Designing an antibody Fv against Vibrio maltodextrin glucosidase

The target was maltodextrin glucosidase from Vibrio, in a sequence that may represent a single domain of the enzyme. The binder was an antibody Fv, numbered here sequentially along each chain. Every structure and outcome below was computed, and none was measured.

Target: MPFLFHPQSEDGLSFDGTHLTVTLHIEPIQDISKVVLRHEPDNEQFFVEMSQLEDKGRLQTWQARFPINQDRDVTHYVFKVQTTTAQYWLDARGVTNRIPPKEYHFKFNAEHRPADWVQSQVFYQSS

Starting design: VH: EVQLVESGGSVVQPGRALRLSCAASGITFSDYSMYWVRQAPGKGLEWLGYIKKRSGKAYYADSVKGRFTISRDNSKNTLYLQMNSLRIEDTAVYYCAKRARYTDDTYYGEDVWGQGTTVTVSS VL: QSVLTQPRSVSGSPGQSVTISCTGTSSFTLDYSLISWYQQHPGKAPKFMIYDNDSRASGVPDRFSGSKSGNTASLIISGLQAEDEADYYCSSFPEPYVLVFGGGTQLTVL

In silico complex, binder last:
């Protein structure tokens, strides 16, 4: 399995209010034909092509920028690296050669909601 | 074999309403998102709207938003396009399409289209 | 008016190669887009040909290929045959649930 790494800090994940920018680091492997991000608003598959940035180390840096679904607070996403002979996925557990189950997808919350839901629920949960 | 069959196209006057149907077979209809596309005579393809598989929420092109409504009846394997306040420029062949979905590690890649139904809006 | 621009027509002779372009705008560039291509013969529904910029749909001959560089996607048809005479459309999802088509290109095989 190749080494794939997605920083979930500001180094690898940024949001400008409408678009999410994500970064993937890949060990150099021959025959990469395509690197894509799959995101699943409401379990609907949408794909974005990633572009390789200028490399400065042992790892290649790939990046994509895409608009997120305004209907939900949480965006789920995973990475696919396709070679001429194989495909590799990266989810929150690590690298796999099968499509990741949604429970292990990376997650981004566009609104860092404070405990508003918890406070509202306390007001409405009297029995 | 997946098949989509549109029906309900006719000749109608401006300002009238018309409902198109798209009957699906050969798939578990409720598992698929669907969309409508039209093609005016001698013109290109124009996307009209998209309806999700799970929630049934629909999204519309600006050109038809507020006039057209997409709905689905999963128990009848049927997609609908309700067209209100029809205009002469709505004259077209109307296609329904099934969006492919990703399953397991198999790349899906393919959408399937119906053969279309013709709507003519003329006075 | 489409955000994907295609030439109105292209032509070629049997056995030649042709390229059909699909170009984004300054406000919708194709840098991160995955482009699909459709073929439509007169009186028929569009047929899905290429997806993800360069992948062939099932049953599509290998003389059809796709590519994307910068703001331009291309459909390349090599070894032209008479049955390739058709209209060709590119398409993309600029955002979730929103689909756009190019204006279409009429291919004539002379």
């Amino acid at each position: 399995m190749p080494f794939l790494f997605h920083p979930q800090s500001e180094d690898g994940l940024s949001f400008d209010g409408t678009h999410l920018t994500v970064t993937l680091h890949i060990e150099p492997i021959q025959d990469i034909s395509k690197v894509v991000l799959r995101h699943e608003p409401d379990n609907e598959q949408f794909f974005v092509e990633m572009s390789q940035l200028e490399d400065k180390g042992r790892l290649q840096t790939w990046q994509a920028r895409f608009p997120i679904n305004q209907d939900r607070d949480v965006t789920h996403y995973v990475f696919k690296v396709q070679t001429t002979t194989a495909q590799y996925w990266l989810d929150a557990r690590g690298v796999t050669n099968r499509i990741p189950p949604k429970e292990y997808h990376f997650k981004f919350n566009a609104e860092h909601r404070p405990a508003d839901w918890v406070q509202s629920q306390v007001f409405y949960q009297s029995s | 074999e997946v098949q989509l069959v549109e029906s309900g196209g006719s000749v109608v006057q401006p300002g009238r309403a018309l409902r198109l149907s798209c009957a699906a077979s050969g798939i578990t209809f409720s598992d698929y998102s669907m969309y409508w596309v039209r093609q005016a005579p001698g013109k290109g393809l124009e996307w009209l709207g998209y309806i999700k598989k799970r929630s049934g929420k629909a999204y519309y092109a600006d050109s038809v938003k507020g006039r057209f409504t997409i709905s689905r009846d999963n128990s009848k394997n049927t997609l609908y396009l309700q067209m209100n306040s029809l205009r002469i420029e709505d004259t077209a062949v109307y296609y329904c399409a099934k969006r492919a979905r990703y399953t397991d590690d198999t790349y899906y890649g393919e959408d399937v289209w119906g053969q279309g139904t013709t709507v003519t809006v003329s006075s | 008016q489409s955000v994907l621009t295609q030439p109105r027509s292209v032509s070629g002779s049997p056995g030649q190669s042709v390229t059909i372009s699909c170009t984004g705008t300054s406000s919708f560039t194709l840098d991160y887009s995955l482009i699909s291509w459709y073929q439509q013969h007169p009186g028929k529904a569009p047929k899905f040909m290429i997806y993800d910029n360069d992948s062939r749909a099932s049953g599509v001959p290998d003389r059809f290929s796709g590519s994307k560089s910068g703001n331009t996607a291309s459909l390349i048809i090599s070894g032209l045959q008479a049955e390739d005479e058709a209209d060709y459309y590119c398409s993309s999802f600029p955002e979730p649930y929103v689909l756009v088509f190019g204006g279409g290109t009429q291919l004539t095989v002379l």

The site on the target comprised strand residues, including K34, V36, F46, F47, V48 and E49, and an acidic loop running from P41 to Q45. In the starting model, heavy S33, Y50 and R99 converged on target E44, while light Y32, N53 and K68 met target E49. Both chains packed against the two phenylalanines in between.

Trial 1. Heavy Y102N was predicted to bind better than the starting design. The tyrosine, in CDR-H3, had packed on target F47 and hydrogen-bonded to target K80, with its backbone bonding to target Q45. Asparagine kept only the backbone bond. The contacts do not explain the gain, although a smaller side chain may have fitted more easily. This variant became the running best.

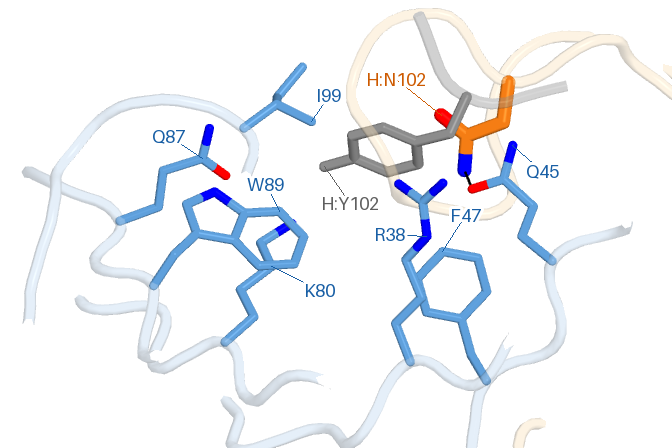
Heavy Y102N is shown near target Q45, F47 and K80, with the old side chain gray, the new one orange and target residues blue. In every panel, a dashed line is a polar contact in that particular model; the text goes by what most predictions agree on, which may be fewer bonds.

Trial 2. Light S33H/L34F improved predicted binding and was carried forward. In CDR-L1, histidine only grazed target E49, as serine had. Leucine had packed on target F47, V48 and E49, and phenylalanine extended this coverage to target K34 and V36. Elsewhere, heavy K57 gained a salt bridge to target D42, and light D52 lost its backbone bond to target K34. A broad ring plausibly suited this largely nonpolar surface, but this trial alone could not separate the two changes.

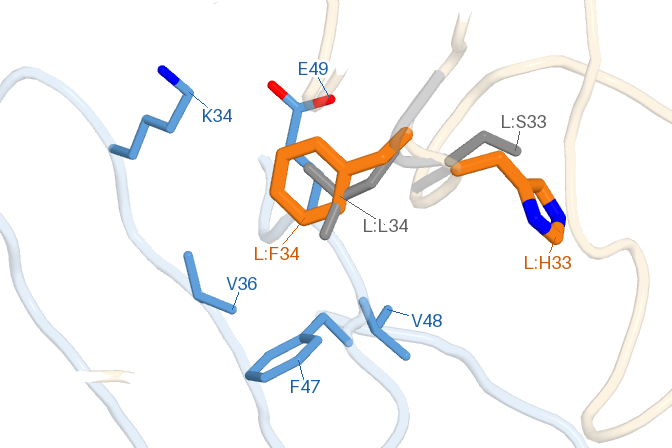
Light S33H/L34F is shown with target K34, V36, F47, V48 and E49.

Trial 3. With heavy N102Y and light F34L together, computed binding went down sharply. The restored tyrosine packed on target Q45 and F47 but lacked the backbone bond, and leucine reached only target F47 and E49. The pose shifted, and heavy K52 and K57 lost bonds to target D42. Light H33 was still present, so it evidently could not make up for the two reversions. The running best was retained.

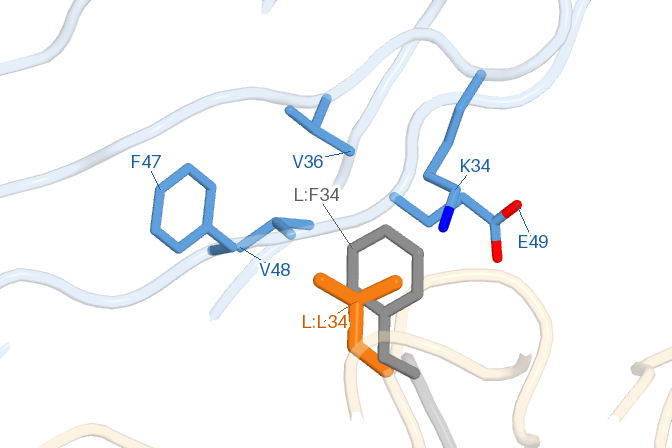
Light F34L is shown beside target K34, V36, F47, V48 and E49.

Trial 4. Light N53D was predicted to be strongly deleterious and was discarded. The CDR-L2 asparagine had hydrogen-bonded to target E49, whereas the variant could not be placed reliably on the target. Aspartate is almost the same size, but it replaces a hydrogen-bond donor with a negative charge, which probably repelled the glutamate.

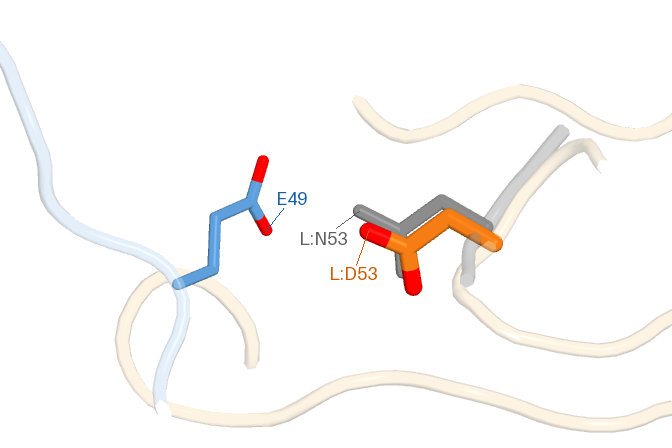
Light N53D is shown near target E49, with the variant overlaid on the earlier pose.

Trial 5. Light Y32K/Y97L was predicted to bind far worse than the running best and was dropped. Light Y32, in CDR-L1, had made a backbone-to-backbone bond with target E49 and packed on target S51, A64 and R65. Light Y97, in CDR-L3, had bonded to the backbone of target P41 and packed on target P41, E44 and F46. No dependable pose emerged without the two rings. Lost packing was a likely cause, and a lysine near target R65 may have added repulsion, but neither change was tested alone.

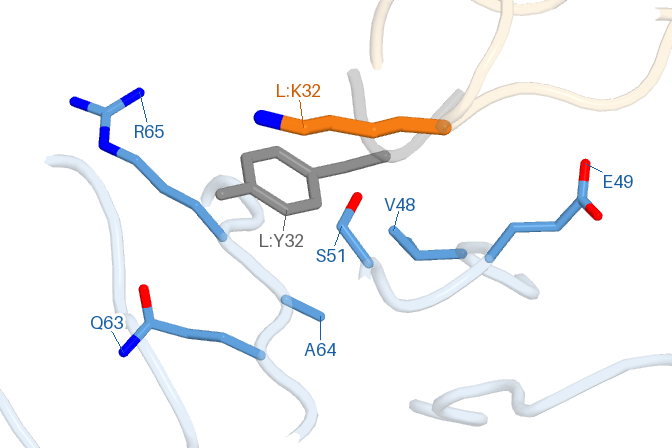
Light Y32K is shown with target E49, S51, A64 and R65.

Trial 6. Heavy S33M greatly reduced predicted binding and was not kept. The CDR-H1 serine had hydrogen-bonded to target E44, whereas methionine packed on target D42 in a displaced pose. Heavy Y50 also lost its hold on target E44, and heavy K52 lost its bond to the backbone of target D42. A long, nonpolar side chain probably crowded the polar groups gathered around the glutamate.

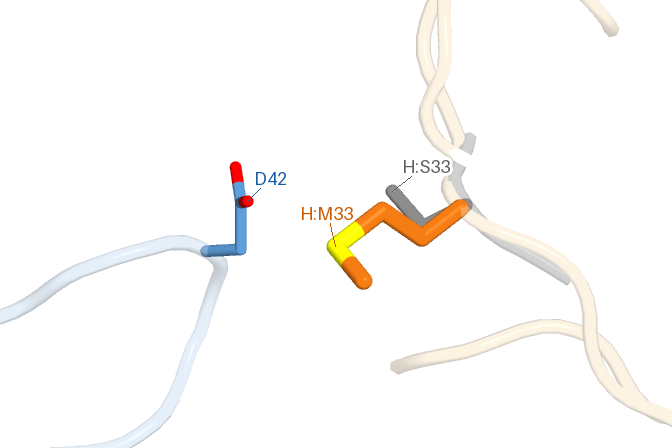
Heavy S33M is shown near target D42, with the old binder overlaid on the new pose.

Trial 7. Computed binding fell steeply with heavy Y50E, leaving the running best in place. The CDR-H2 tyrosine had both packed on target E44 and hydrogen-bonded to it. The variant yielded no trustworthy pose. The likely reason resembled that in trial 4: a donor facing a target carboxylate had become another carboxylate.

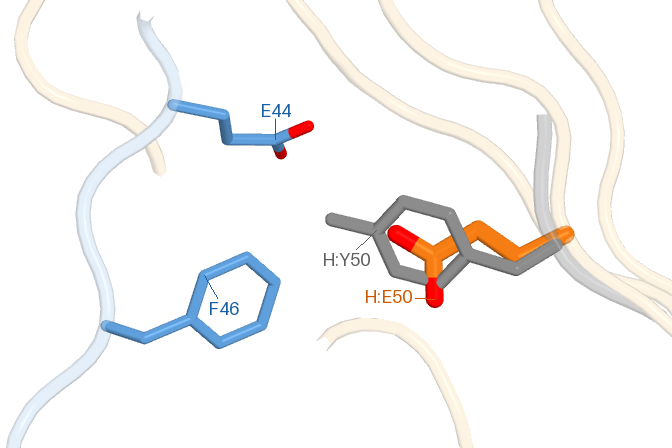
Heavy Y50E is shown near target E44 and F46, with the variant overlaid on the earlier pose.

Trial 8. Light F34L, this time alone, was predicted to bind worse and was set aside. Leucine packed on target F47 and E49 but gave up target K34, V36 and V48. Light D31 and D52 gained backbone bonds to target S51 and K34, respectively, while heavy K52 and K57 lost bonds to target D42. This comparison isolated a benefit from the phenylalanine, probably through its wider coverage. The milder decline than in trial 3 also supported asparagine over tyrosine at heavy 102.

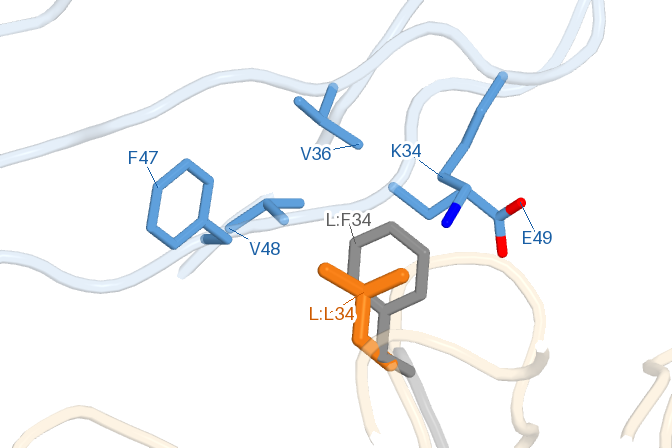
Light F34L is shown against target K34, V36, F47, V48 and E49.

Trial 9. Predicted binding was reduced by heavy Y50F/R99K, and the pair was rejected. Besides the contacts of heavy Y50 with target E44, the CDR-H3 arginine had supplied a salt bridge to that residue, a bond to the backbone of target Q45 and packing on target F46. Neither replacement kept a steady contact, although heavy Y108 gained a bond to the backbone of target F47. Phenylalanine lacks the hydroxyl, and lysine lacks arginine's flat array of donors, so either seemingly conservative change could have been responsible.

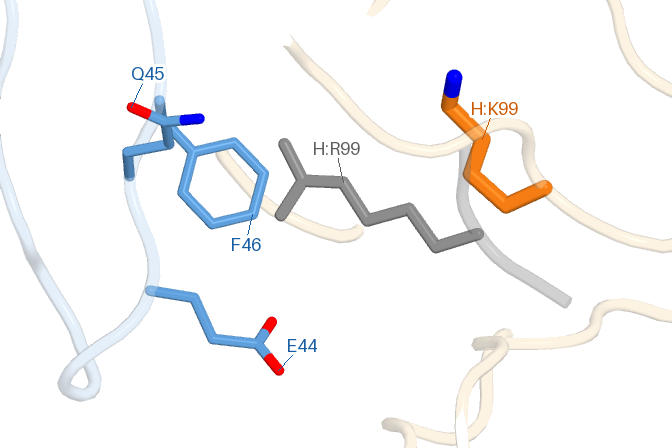
Heavy R99K is shown with target E44, Q45 and F46.

Trial 10. Heavy N102H left predicted binding essentially unchanged, and asparagine was retained. Histidine exchanged the backbone bond to target Q45 for packing on target F47, and heavy K57 lost its salt bridge to target D42. The position therefore appeared to tolerate a small polar ring, although the larger tyrosine had been less favorable.

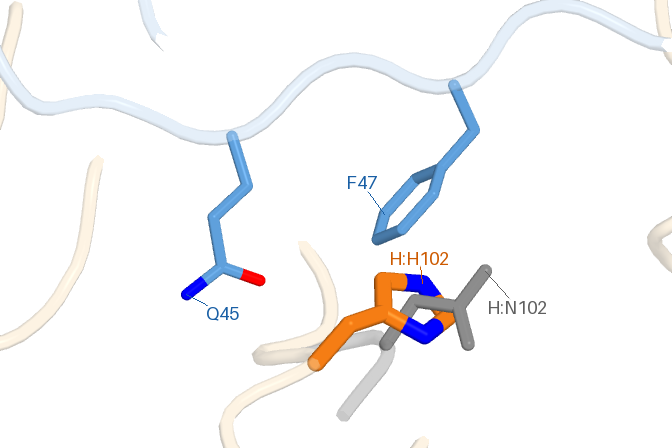
Heavy N102H is shown beside target Q45 and F47.

Trial 11. Light Y97W was predicted to be beneficial and became the running best. Tyrosine had bonded to the backbone of target P41 and packed on target P41, E44 and F46. Tryptophan packed on target P41, D42 and F46 and hydrogen-bonded to target E44. The larger ring may have fitted the loop better while offering its NH to the glutamate. The gain came despite loss of the salt bridge between heavy K57 and target D42.

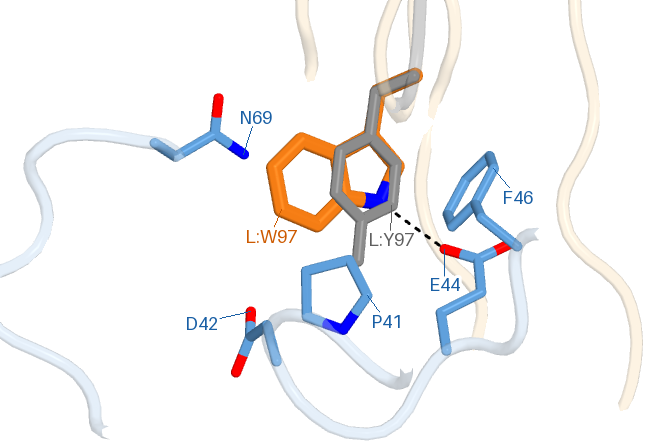
Light Y97W is shown with target P41, D42, E44 and F46.

Trial 12. Light E95Q/W97F was predicted to be roughly neutral and was not adopted. In CDR-L3, glutamine only brushed target P67, as glutamate had. Phenylalanine packed on target P41, D42, E44 and F46 without a hydrogen bond, while heavy K57 and Y59 gained bonds to target D42. Aromatic packing may thus have mattered more than the tryptophan NH, although the second change or the new bonds could have masked a loss.

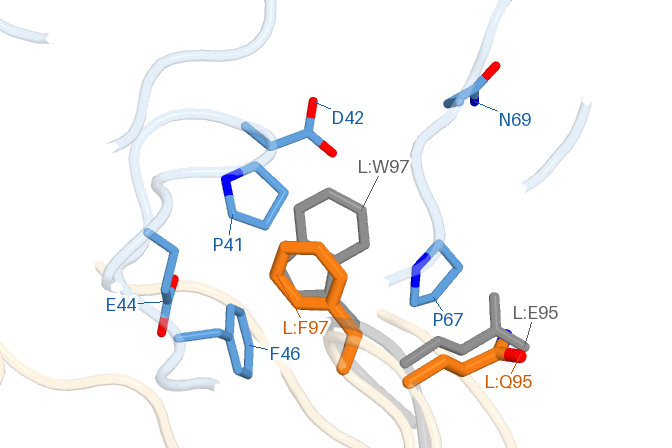
Light E95Q/W97F is shown near target P41, D42, E44, F46 and P67.

Trial 13. Heavy Y108D was predicted to bind much worse and was discarded. The CDR-H3 tyrosine had packed on target F47, whereas aspartate made no lasting contact. The pose moved, and heavy R99 lost its bonds to target E44 and Q45, despite new heavy-chain contacts with the acidic loop. The ring may have both covered the target phenylalanine and helped hold CDR-H3 in place.

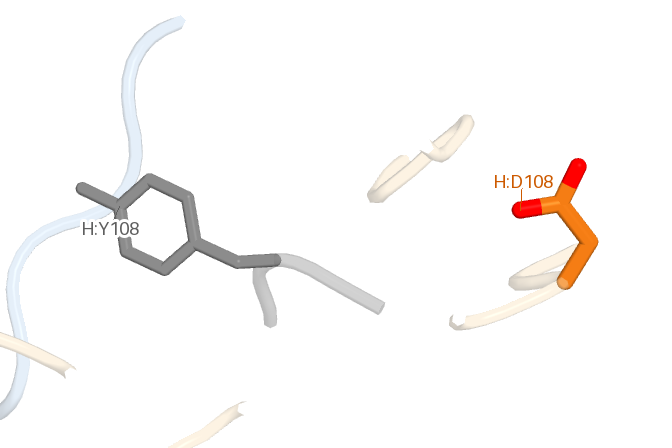
Heavy Y108D is shown with the old binder overlaid on the new pose and no target residue near enough to draw.

Trial 14. Computed binding went down with heavy S33G/N102D, so the running best stood. Glycine could not supply the serine's hydrogen bond to target E44. Aspartate bonded to target Q45, which asparagine had only lightly touched in the running best. Heavy K52 lost its salt bridge to target D42, and heavy Y50 and R99 lost packing on target E44 and F46, respectively. The missing hydroxyl or the added charge could have been at fault.

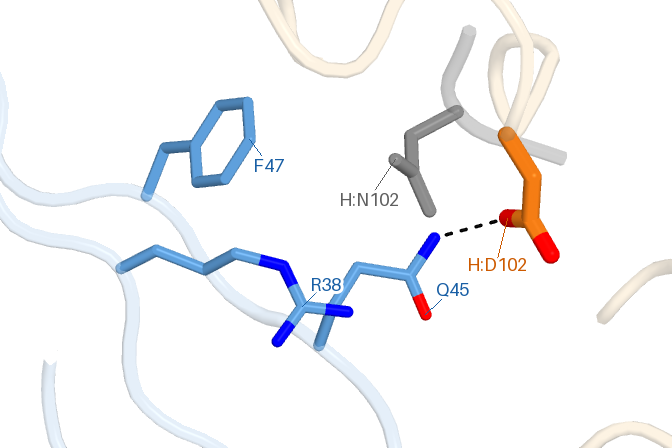
Heavy N102D is shown with target R38, Q45 and F47.

The best design overall came from trial 11 and carried heavy Y102N and light S33H/L34F/Y97W. It was predicted to bind far better than the starting design, with a confidently modelled interface.

Final design: VH: EVQLVESGGSVVQPGRALRLSCAASGITFSDYSMYWVRQAPGKGLEWLGYIKKRSGKAYYADSVKGRFTISRDNSKNTLYLQMNSLRIEDTAVYYCAKRARNTDDTYYGEDVWGQGTTVTVSS VL: QSVLTQPRSVSGSPGQSVTISCTGTSSFTLDYHFISWYQQHPGKAPKFMIYDNDSRASGVPDRFSGSKSGNTASLIISGLQAEDEADYYCSSFPEPWVLVFGGGTQLTVL

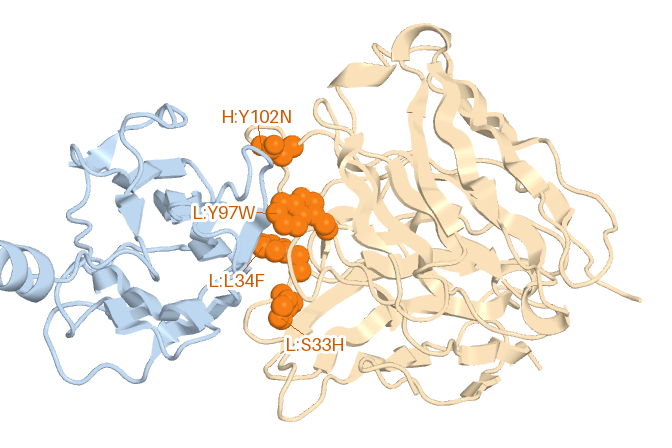
The final complex is shown with the target pale blue, the binder pale orange and side chains that differ from the start as orange spheres.

For this target, the predictions favored hydrogen-bond donors and positive charges facing the acidic residues. Target E44 was best served by a small hydroxyl at heavy 33, tyrosine at heavy 50 and arginine at heavy 99. Target E49 paired with light N53 and framework light K68, while heavy K52 and light D54 formed salt bridges to target D42 and K34, respectively.

The predictions also favored aromatic packing: phenylalanine at light 34 across target V36, F47 and V48, tyrosine at heavy 108 on target F47, and tryptophan, or possibly phenylalanine, at light 97 against target P41 and F46. Light Y32, F93 and P96 completed this packing, although their individual contributions were not isolated. Heavy 102 did best with asparagine or histidine. The predictions argued against acidic side chains at heavy 50, heavy 108 and light 53, a long nonpolar one at heavy 33, and leucine in place of the ring at light 34.